# Nanobody edits against a death-on-curing family toxin

The target is a type II toxin-antitoxin system death-on-curing family toxin from Microbacteriaceae.

Target sequence: MTAFLSVEQVIAFHDEHSDAPLRDRGRLEAAVMRPQAEFGGVFAHPTLWAQAAALLHGIDRAQAFADGNKRTAWTSVVVFLAANGFALRLSQQEMFAFMKDVGSGAAGDVPEIALWLFEHAVPA

Starting nanobody, numbered sequentially: QLQLVESGGGLVQAGGSLRLSCTASGSTLLMGWFRQGPGKEREFVAYILRKSGDTYYADSVKGRFTISRDNAKNTLYLQMNSLKSEDTAVYYCAAFNPFEPANVVWGKGTRVTVSS

Modelled complex:
Amino acid sequence: MTAFLSVEQVIAFHDEHSDAPLRDRGRLEAAVMRPQAEFGGVFAHPTLWAQAAALLHGIDRAQAFADGNKRTAWTSVVVFLAANGFALRLSQQEMFAFMKDVGSGAAGDVPEIALWLFEHAVPA
Amino acid sequence: QLQLVESGGGLVQAGGSLRLSCTASGSTLLMGWFRQGPGKEREFVAYILRKSGDTYYADSVKGRFTISRDNAKNTLYLQMNSLKSEDTAVYYCAAFNPFEPANVVWGKGTRVTVSS
């Protein structure tokens, strides 16, 4: 059974990185709940990797905090994957380049981000 | 290299209590406890944030377990009360540094056995 993060957990992760305020709680809540989104009783993101990608992409795109959105998105996906049995194996340089590409759109949408996460994952 | 050393596991009767400790060789963004029962997947138990001290618990342990820390000693604790046979597991300390190559570091684990 997949362990999902709450909005309160994500806010707490942000607050460890930044003193910037939360500007739009509704946008953040939508982003954090995106991995659990269902249509007709079926997850819209049916794999762990699609759920992780939706979380990362959603928090980064929501821009709900005045600052620290990328760090929060990344921390959230690291904790989410760990709670579900995986870690990511990559250099700091690879991580920062990927998050830049997520922000610019060069990393693609959920399916492309999910593949990238899967390719860099190891059992925790 | 960050290292984690757990202690405090053992055999206890149902309804009893144990306190687990985990000493870290350095500070991290957050630390927590996970557990793996016989024939089960590793599952989240609790974590605590370094700066705020905010705590989070799995539903199965809320009200019975308390996570805490001593930042001066880089030590994490898990106070386990009202233990049940379902709590039998190897308990792992985990530390998270999301922006490091080793974004999650695990201890070796300490065994807790709850007898009926």

All structures and outcomes here are computed predictions, not laboratory measurements.

## Variant 1

The nanobody takes asparagine in place of both Leu29, which rests on target Glu16 and His17, and Phe96, which covers target Val79 and Ala82. When modeled, the pair appears to impair binding severely. No reliable pose emerges, perhaps because small polar amides cannot replace two hydrophobic contacts.

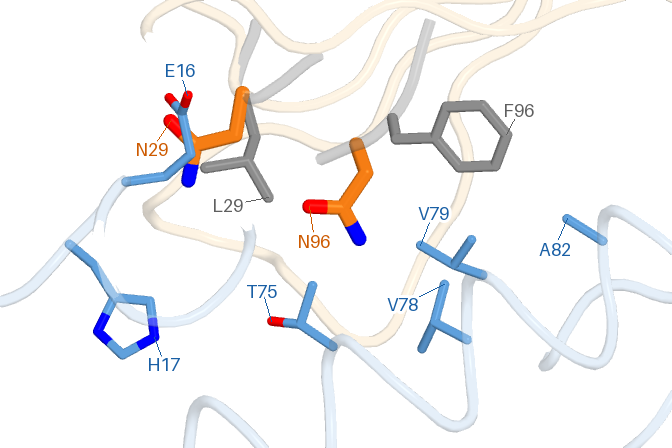
Asparagine in place of Leu29 and Phe96 near target Glu16, His17, Val79 and Ala82, with old side chains gray, new ones orange and target residues blue. These views use one predicted model apiece and draw its polar contacts as dashes; the description keeps to bonds found in a majority of the models.

## Variant 2

This variant has leucine in place of Tyr56 and valine in place of Phe99. Tyr56 hydrogen-bonds to the target's Glu8 backbone, while Phe99 sits among target His17, Arg71, Trp74 and Met95. All told, it is predicted to bind far more weakly. Its placement is uncertain, and the shorter side chains may not reach where the rings did.

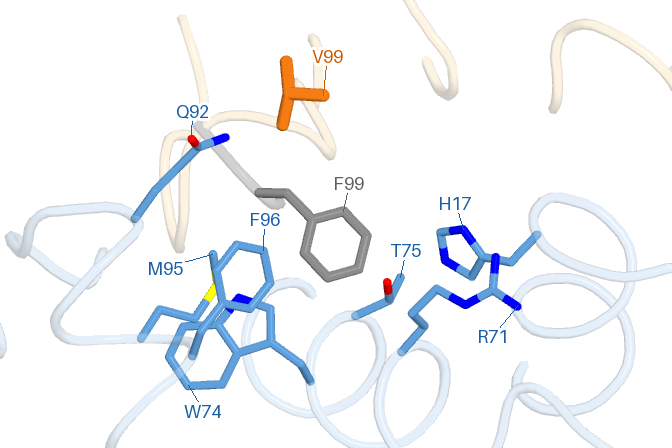
Valine in place of Phe99, overlaid on the parent's pose, near target His17, Arg71, Trp74 and Met95.

## Variant 3

The edits are histidine in place of Tyr56, leucine in place of Pro98 and aspartate in place of Asn103. The originals hydrogen-bond to target Glu8, Trp74 and Leu88, respectively, proline through its backbone. Per the model, recognition probably suffers greatly. No dependable complex forms, so the cause stays unresolved.

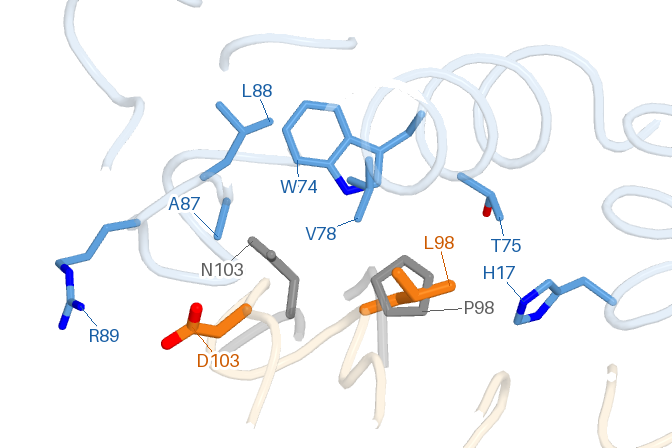
Leucine in place of Pro98 and aspartate in place of Asn103, near target Trp74, Val78 and Leu88.

## Variant 4

Arginine stands in place of Tyr56, which lies along target Glu8, Gln9 and Ala12, and serine in place of Asn103, which meets target Val78 and Leu88. These edits are expected to weaken the complex greatly. No clear pose results, possibly because two separate patches are disturbed together.

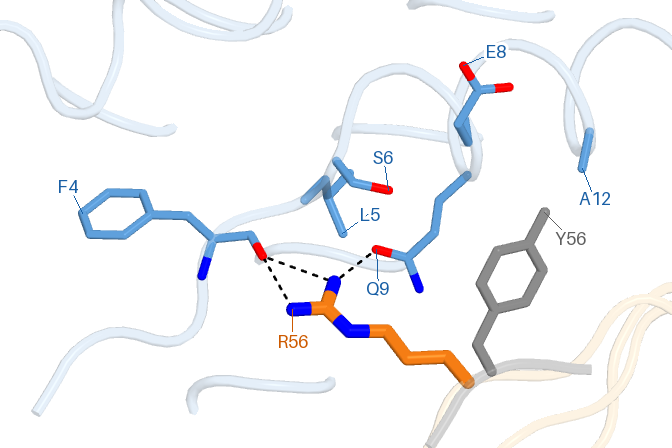
Arginine in place of Tyr56, near target Glu8, Gln9 and Ala12.

## Variant 5

Lysine goes in place of Leu29, which touches target Glu16 and His17, and glutamate in place of Lys51, which also contacts that Glu16. For predicted binding, the pair is harmful. Lys29 only grazes target Glu16, and binder Phe99 leaves target His17. Glu51 keeps the backbone hydrogen bond, but its charge may suit this acidic patch poorly.

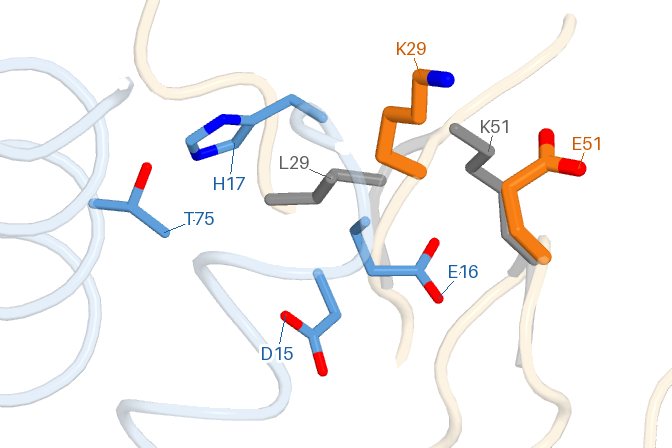
Lysine in place of Leu29 and glutamate in place of Lys51, near target Asp15, Glu16 and His17.

## Variant 6

The edits are lysine in place of Asp54, isoleucine in place of Glu100 and proline in place of Ala102. Asp54 skims target Ala12, Glu100 skims target Gln92, and Ala102 has no lasting contact. As modeled, the trio appears to enhance binding, and it becomes the parent.

The new residues make equally little contact, though binder Pro101 gains target Ser91 and binder Asn103 loses its hydrogen bond. Removing negative charge near an acidic target may help, as may stiffening the loop.

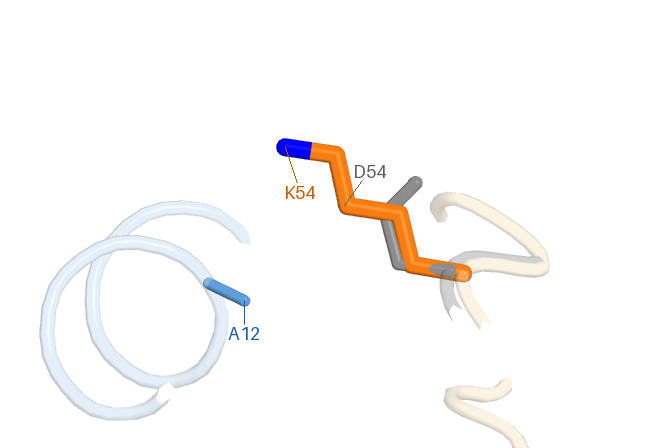
Lysine in place of Asp54, near target Ala12.

## Variant 7

This variant has lysine in place of Ser52, glutamine in place of Pro98 and alanine in place of Phe99. Ser52 hydrogen-bonds to target Glu16, and the others engage the surface around target Trp74. Overall, it is predicted to bind more weakly. All three positions largely disengage and the pose shifts. New contacts with target Ala83 and Ala124 apparently do not compensate.

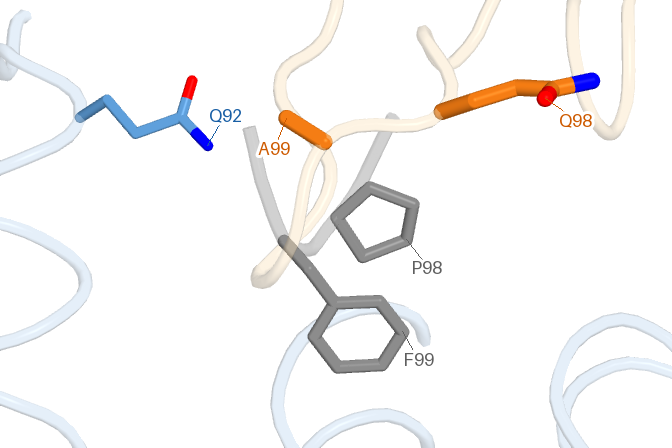
Glutamine in place of Pro98 and alanine in place of Phe99 near target Gln92, with the parent overlaid on the new pose.

## Variant 8

Aspartate returns in place of Lys54 and glutamate in place of Ile100, positions that just brush target Ala12 and Gln92. Per the model, this probably impairs recognition. Those contacts stay faint, while binder Leu29 loses target His17. Since binder Pro102 remains, at least one of Lys54 and Ile100 seems useful, plausibly by reducing negative charge.

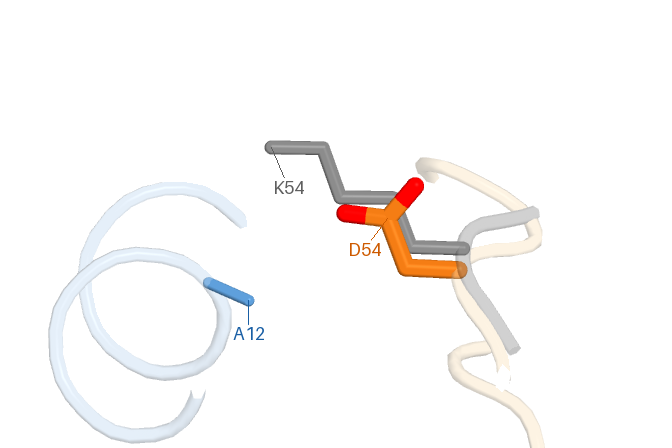
Aspartate in place of Lys54, near target Ala12.

## Variant 9

Arginine goes in place of Lys51, which forms a salt bridge with target Asp19. Leucine goes in place of both Pro98, beside target Trp74 and Thr75, and Pro101, against target Ser91 and Gln92. The expected result is a much weaker complex. There is no trustworthy pose; losing two prolines may loosen the loop.

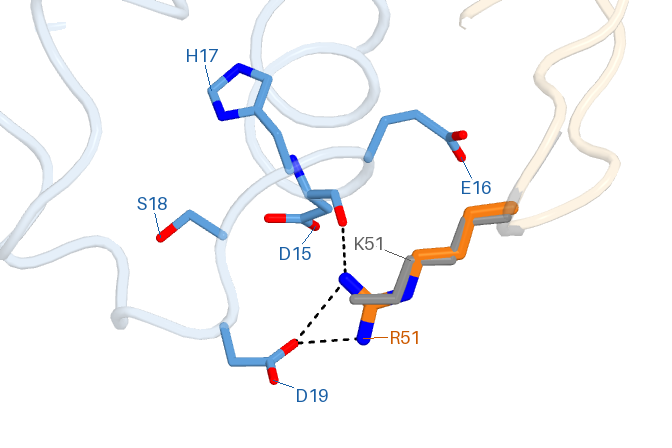
Arginine in place of Lys51, near target Glu16 and Asp19.

## Variant 10

Methionine stands in place of Leu29, which touches target Glu16 and His17, and aspartate in place of Phe99, which nestles among target His17, Arg71, Trp74 and Met95. For computed binding, the pair is beneficial, and this variant becomes the parent.

Asp99 forms a salt bridge with target Arg71, Met29 spans target Glu16 and Thr75, and binder Phe96 gains target Val78. Charge pairing and methionine's flexible reach may outweigh the lost ring, though neither edit is tested alone.

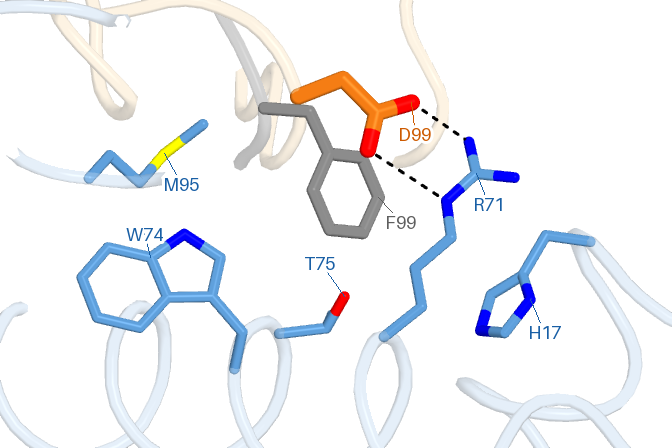
Aspartate in place of Phe99, near target His17, Arg71 and Trp74.

## Variant 11

The edits are valine in place of Tyr47 and serine in place of Val104. Tyr47 hydrogen-bonds to target Gln9 and leans on target Phe13, while Val104 grazes target Val78 and Ala82. All told, predicted binding is far weaker. Val47 holds neither contact, probably because it is short and lacks a polar group.

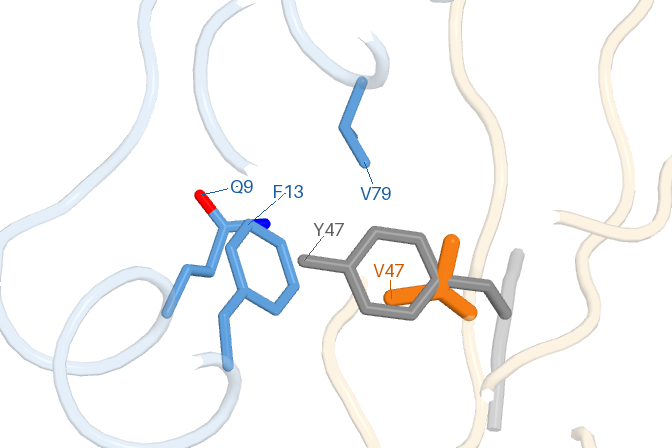
Valine in place of Tyr47, near target Gln9 and Phe13.

## Variant 12

Isoleucine goes in place of Arg50, whose backbone bonds to target Glu16, and serine in place of Pro101, which contacts target Leu90, Ser91, Gln92 and Met95. Per the model, the pair probably enhances recognition, and both edits carry forward.

Ile50 keeps the backbone bond. Ser101 makes little contact, but binder Pro102 gains a backbone hydrogen bond to target Trp74 and binder Pro98 reaches target Arg71. This suggests the loop settles more favorably.

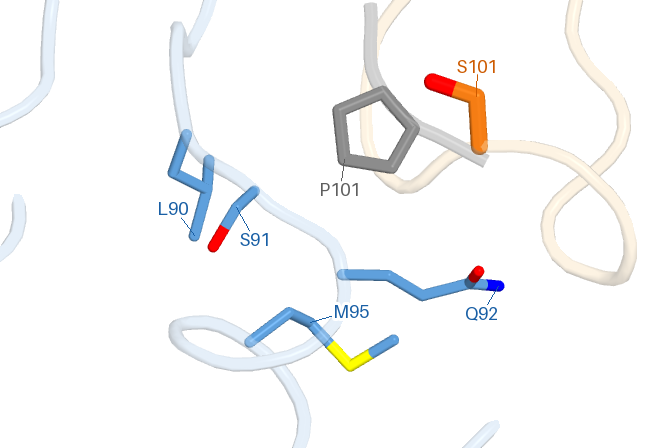
Serine in place of Pro101, near target Leu90, Ser91, Gln92 and Met95.

## Variant 13

Glycine stands in place of Leu49, which covers target Ala12, Phe13 and Glu16, and tryptophan in place of Phe96, now against target Thr75 and Val78. The edits are expected to weaken the complex sharply. Gly49 hardly reaches the target and Trp96 keeps only target Val78, so lost packing is the likely cost.

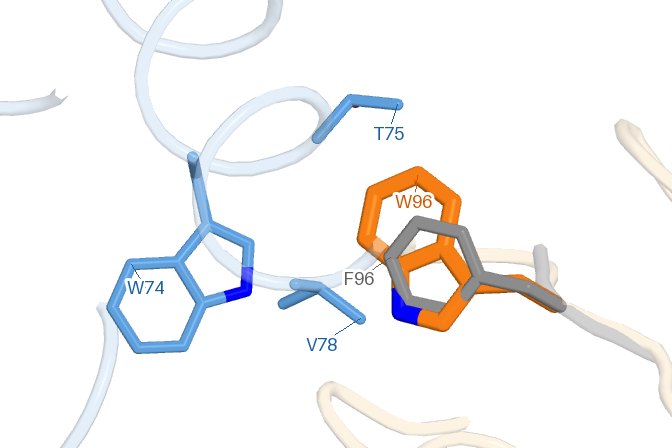
Tryptophan in place of Phe96, near target Trp74, Thr75 and Val78.

## Variant 14

This variant has phenylalanine in place of Leu30, which skims target Phe13 and Val79, and histidine in place of Tyr47, the partner of target Gln9 and Phe13. For predicted binding, the pair is very harmful. His47 keeps both partners and Phe30 settles on target Val79, although binder Pro98 leaves target Arg71. The contacts do not explain so large a drop.

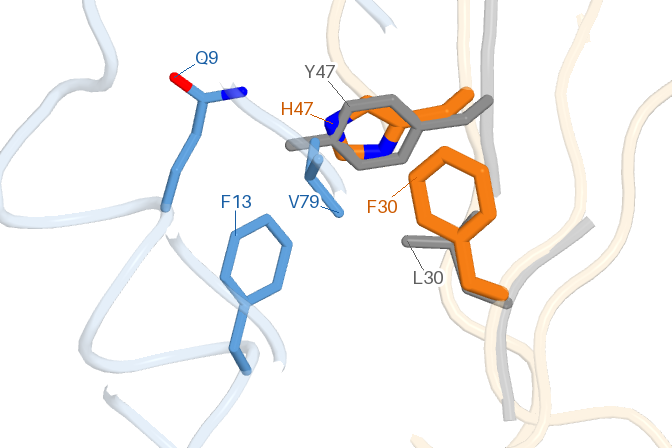
Phenylalanine in place of Leu30 and histidine in place of Tyr47, near target Gln9, Phe13 and Val79.

## Variant 15

The edits are glycine in place of Phe96, glutamate in place of Asp99 and methionine in place of Ile100. The originals respectively cover target Thr75 and Val78, pair with target Arg71 and brush target Gln92. In the model, they appear to impair binding severely once replaced. Gly96 loses contact, and Glu99 meets target His17 and Arg71 without the salt bridge. Either loss could be responsible.

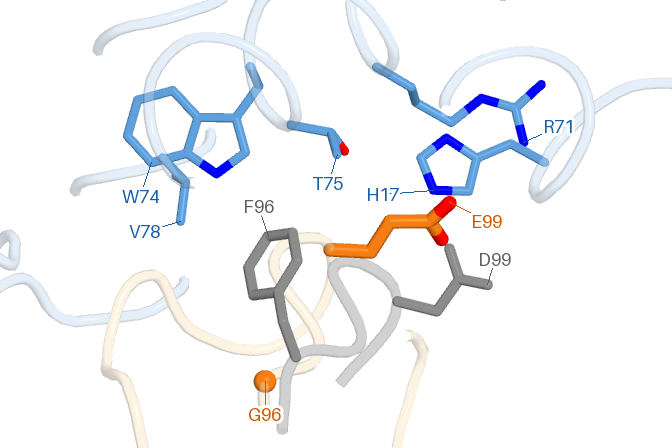
Glycine in place of Phe96 and glutamate in place of Asp99, near target His17, Arg71, Thr75 and Val78.

## Variant 16

Glutamate goes in place of Tyr47, against target Gln9 and Phe13, and asparagine in place of Ser52, bonded to target Glu16. Altogether, the variant is predicted to bind much more weakly. Both positions keep their hydrogen bonds, but Glu47 loses target Phe13, suggesting that the ring matters or that added negative charge is costly.

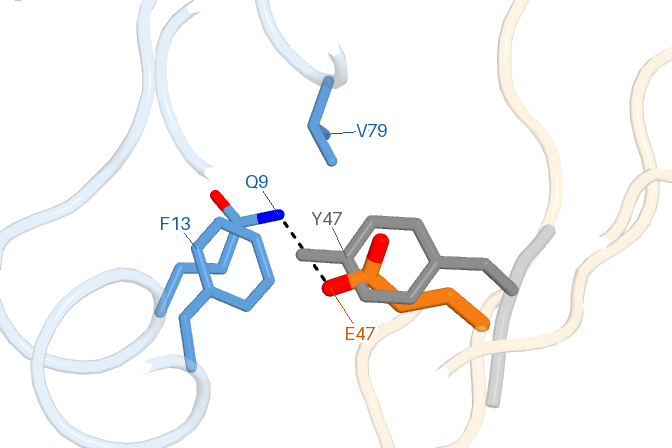
Glutamate in place of Tyr47, near target Gln9 and Phe13.

## Variant 17

Tyrosine stands in place of Leu49, Pro102 and Asn103. Leu49 covers target Ala12, Phe13 and Glu16, Pro102 fits among target Trp74, Leu90 and Met95, and Asn103 bonds to the target's Leu90 backbone. Per the model, recognition is probably greatly impaired. No convincing pose appears, perhaps because the rings crowd these close-fitting sites.

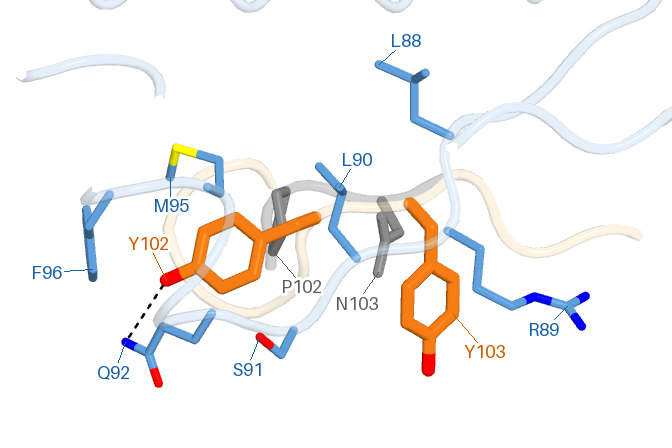
Tyrosine in place of Pro102 and Asn103, near target Leu90, Gln92 and Met95.

## Variant 18

Asparagine goes in place of both Leu49, on target Ala12, Phe13 and Glu16, and Phe96, on target Thr75 and Val78. This is expected to weaken the complex greatly. The nanobody cannot be placed reliably, consistent with these surfaces preferring hydrophobic partners.

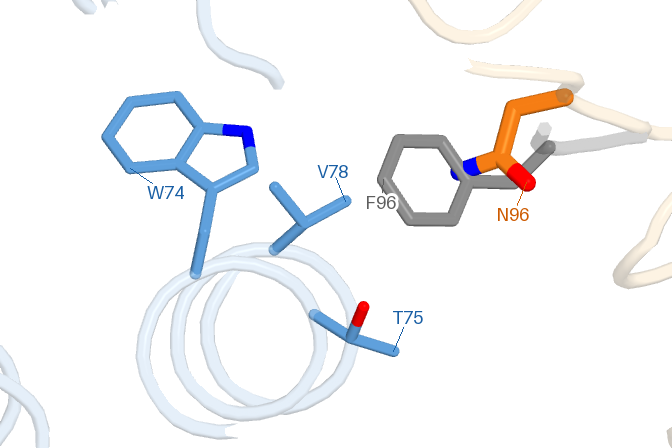
Asparagine in place of Phe96, overlaid on the parent's pose, near target Trp74, Thr75 and Val78.

## Variant 19

The edits are glutamine in place of Met29, lysine in place of Tyr47 and glutamate in place of Ser52. Met29 and Ser52 contact target Glu16, and Tyr47 meets target Gln9 and Phe13. For computed binding, the combination is very harmful. The pose is unresolved; lost packing and repulsion between Glu52 and target Glu16 are plausible causes.

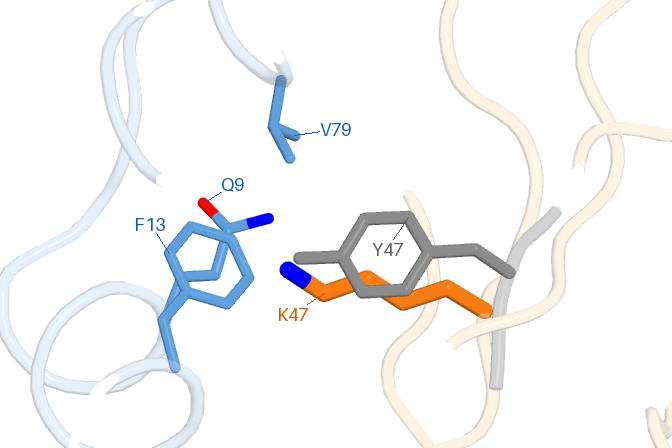
Lysine in place of Tyr47, near target Gln9 and Phe13.

## Resulting design

The best design is variant 12, which includes the edits of variants 6 and 10. It has a confidently modeled interface and is predicted to bind far better than the start.

Final sequence: QLQLVESGGGLVQAGGSLRLSCTASGSTMLMGWFRQGPGKEREFVAYILIKSGKTYYADSVKGRFTISRDNAKNTLYLQMNSLKSEDTAVYYCAAFNPDISPNVVWGKGTRVTVSS

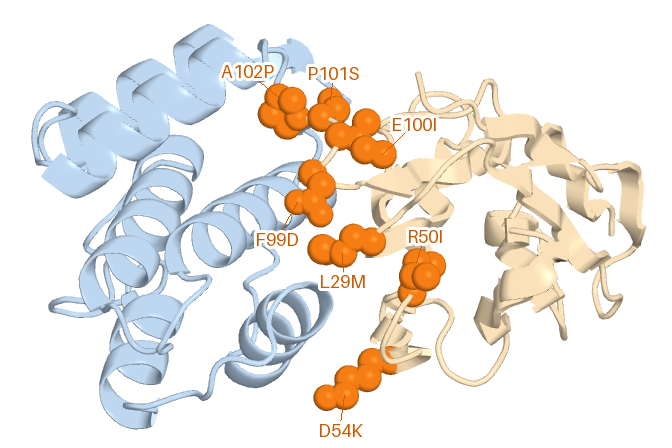
The whole final complex, with the target pale blue, the nanobody pale orange and side chains that differ from the start as orange spheres.

## What the predictions favor

Along the target helix bearing Gln9, Phe13 and Glu16, the predictions favor a binder with tyrosine at 47, leucine at 49 and an aromatic ring at 56. Binder residues 50 to 52 hold target Glu16 through backbone hydrogen bonds, and binder Lys51 pairs with target Asp19.

Around target Thr75 and Val78, they favor hydrophobic side chains, namely binder Met29 and Phe96. Nearby, a short acid at binder position 99 pairs with target Arg71, while binder Pro102 and Asn103 engage target Trp74 and Leu90, respectively.

They disfavor replacing binder Tyr47, Leu49 or Phe96, adding acids at binder positions 51 to 54, and placing bulky rings at 102 and 103. Every variant combines edits, so these single-position preferences remain inferences.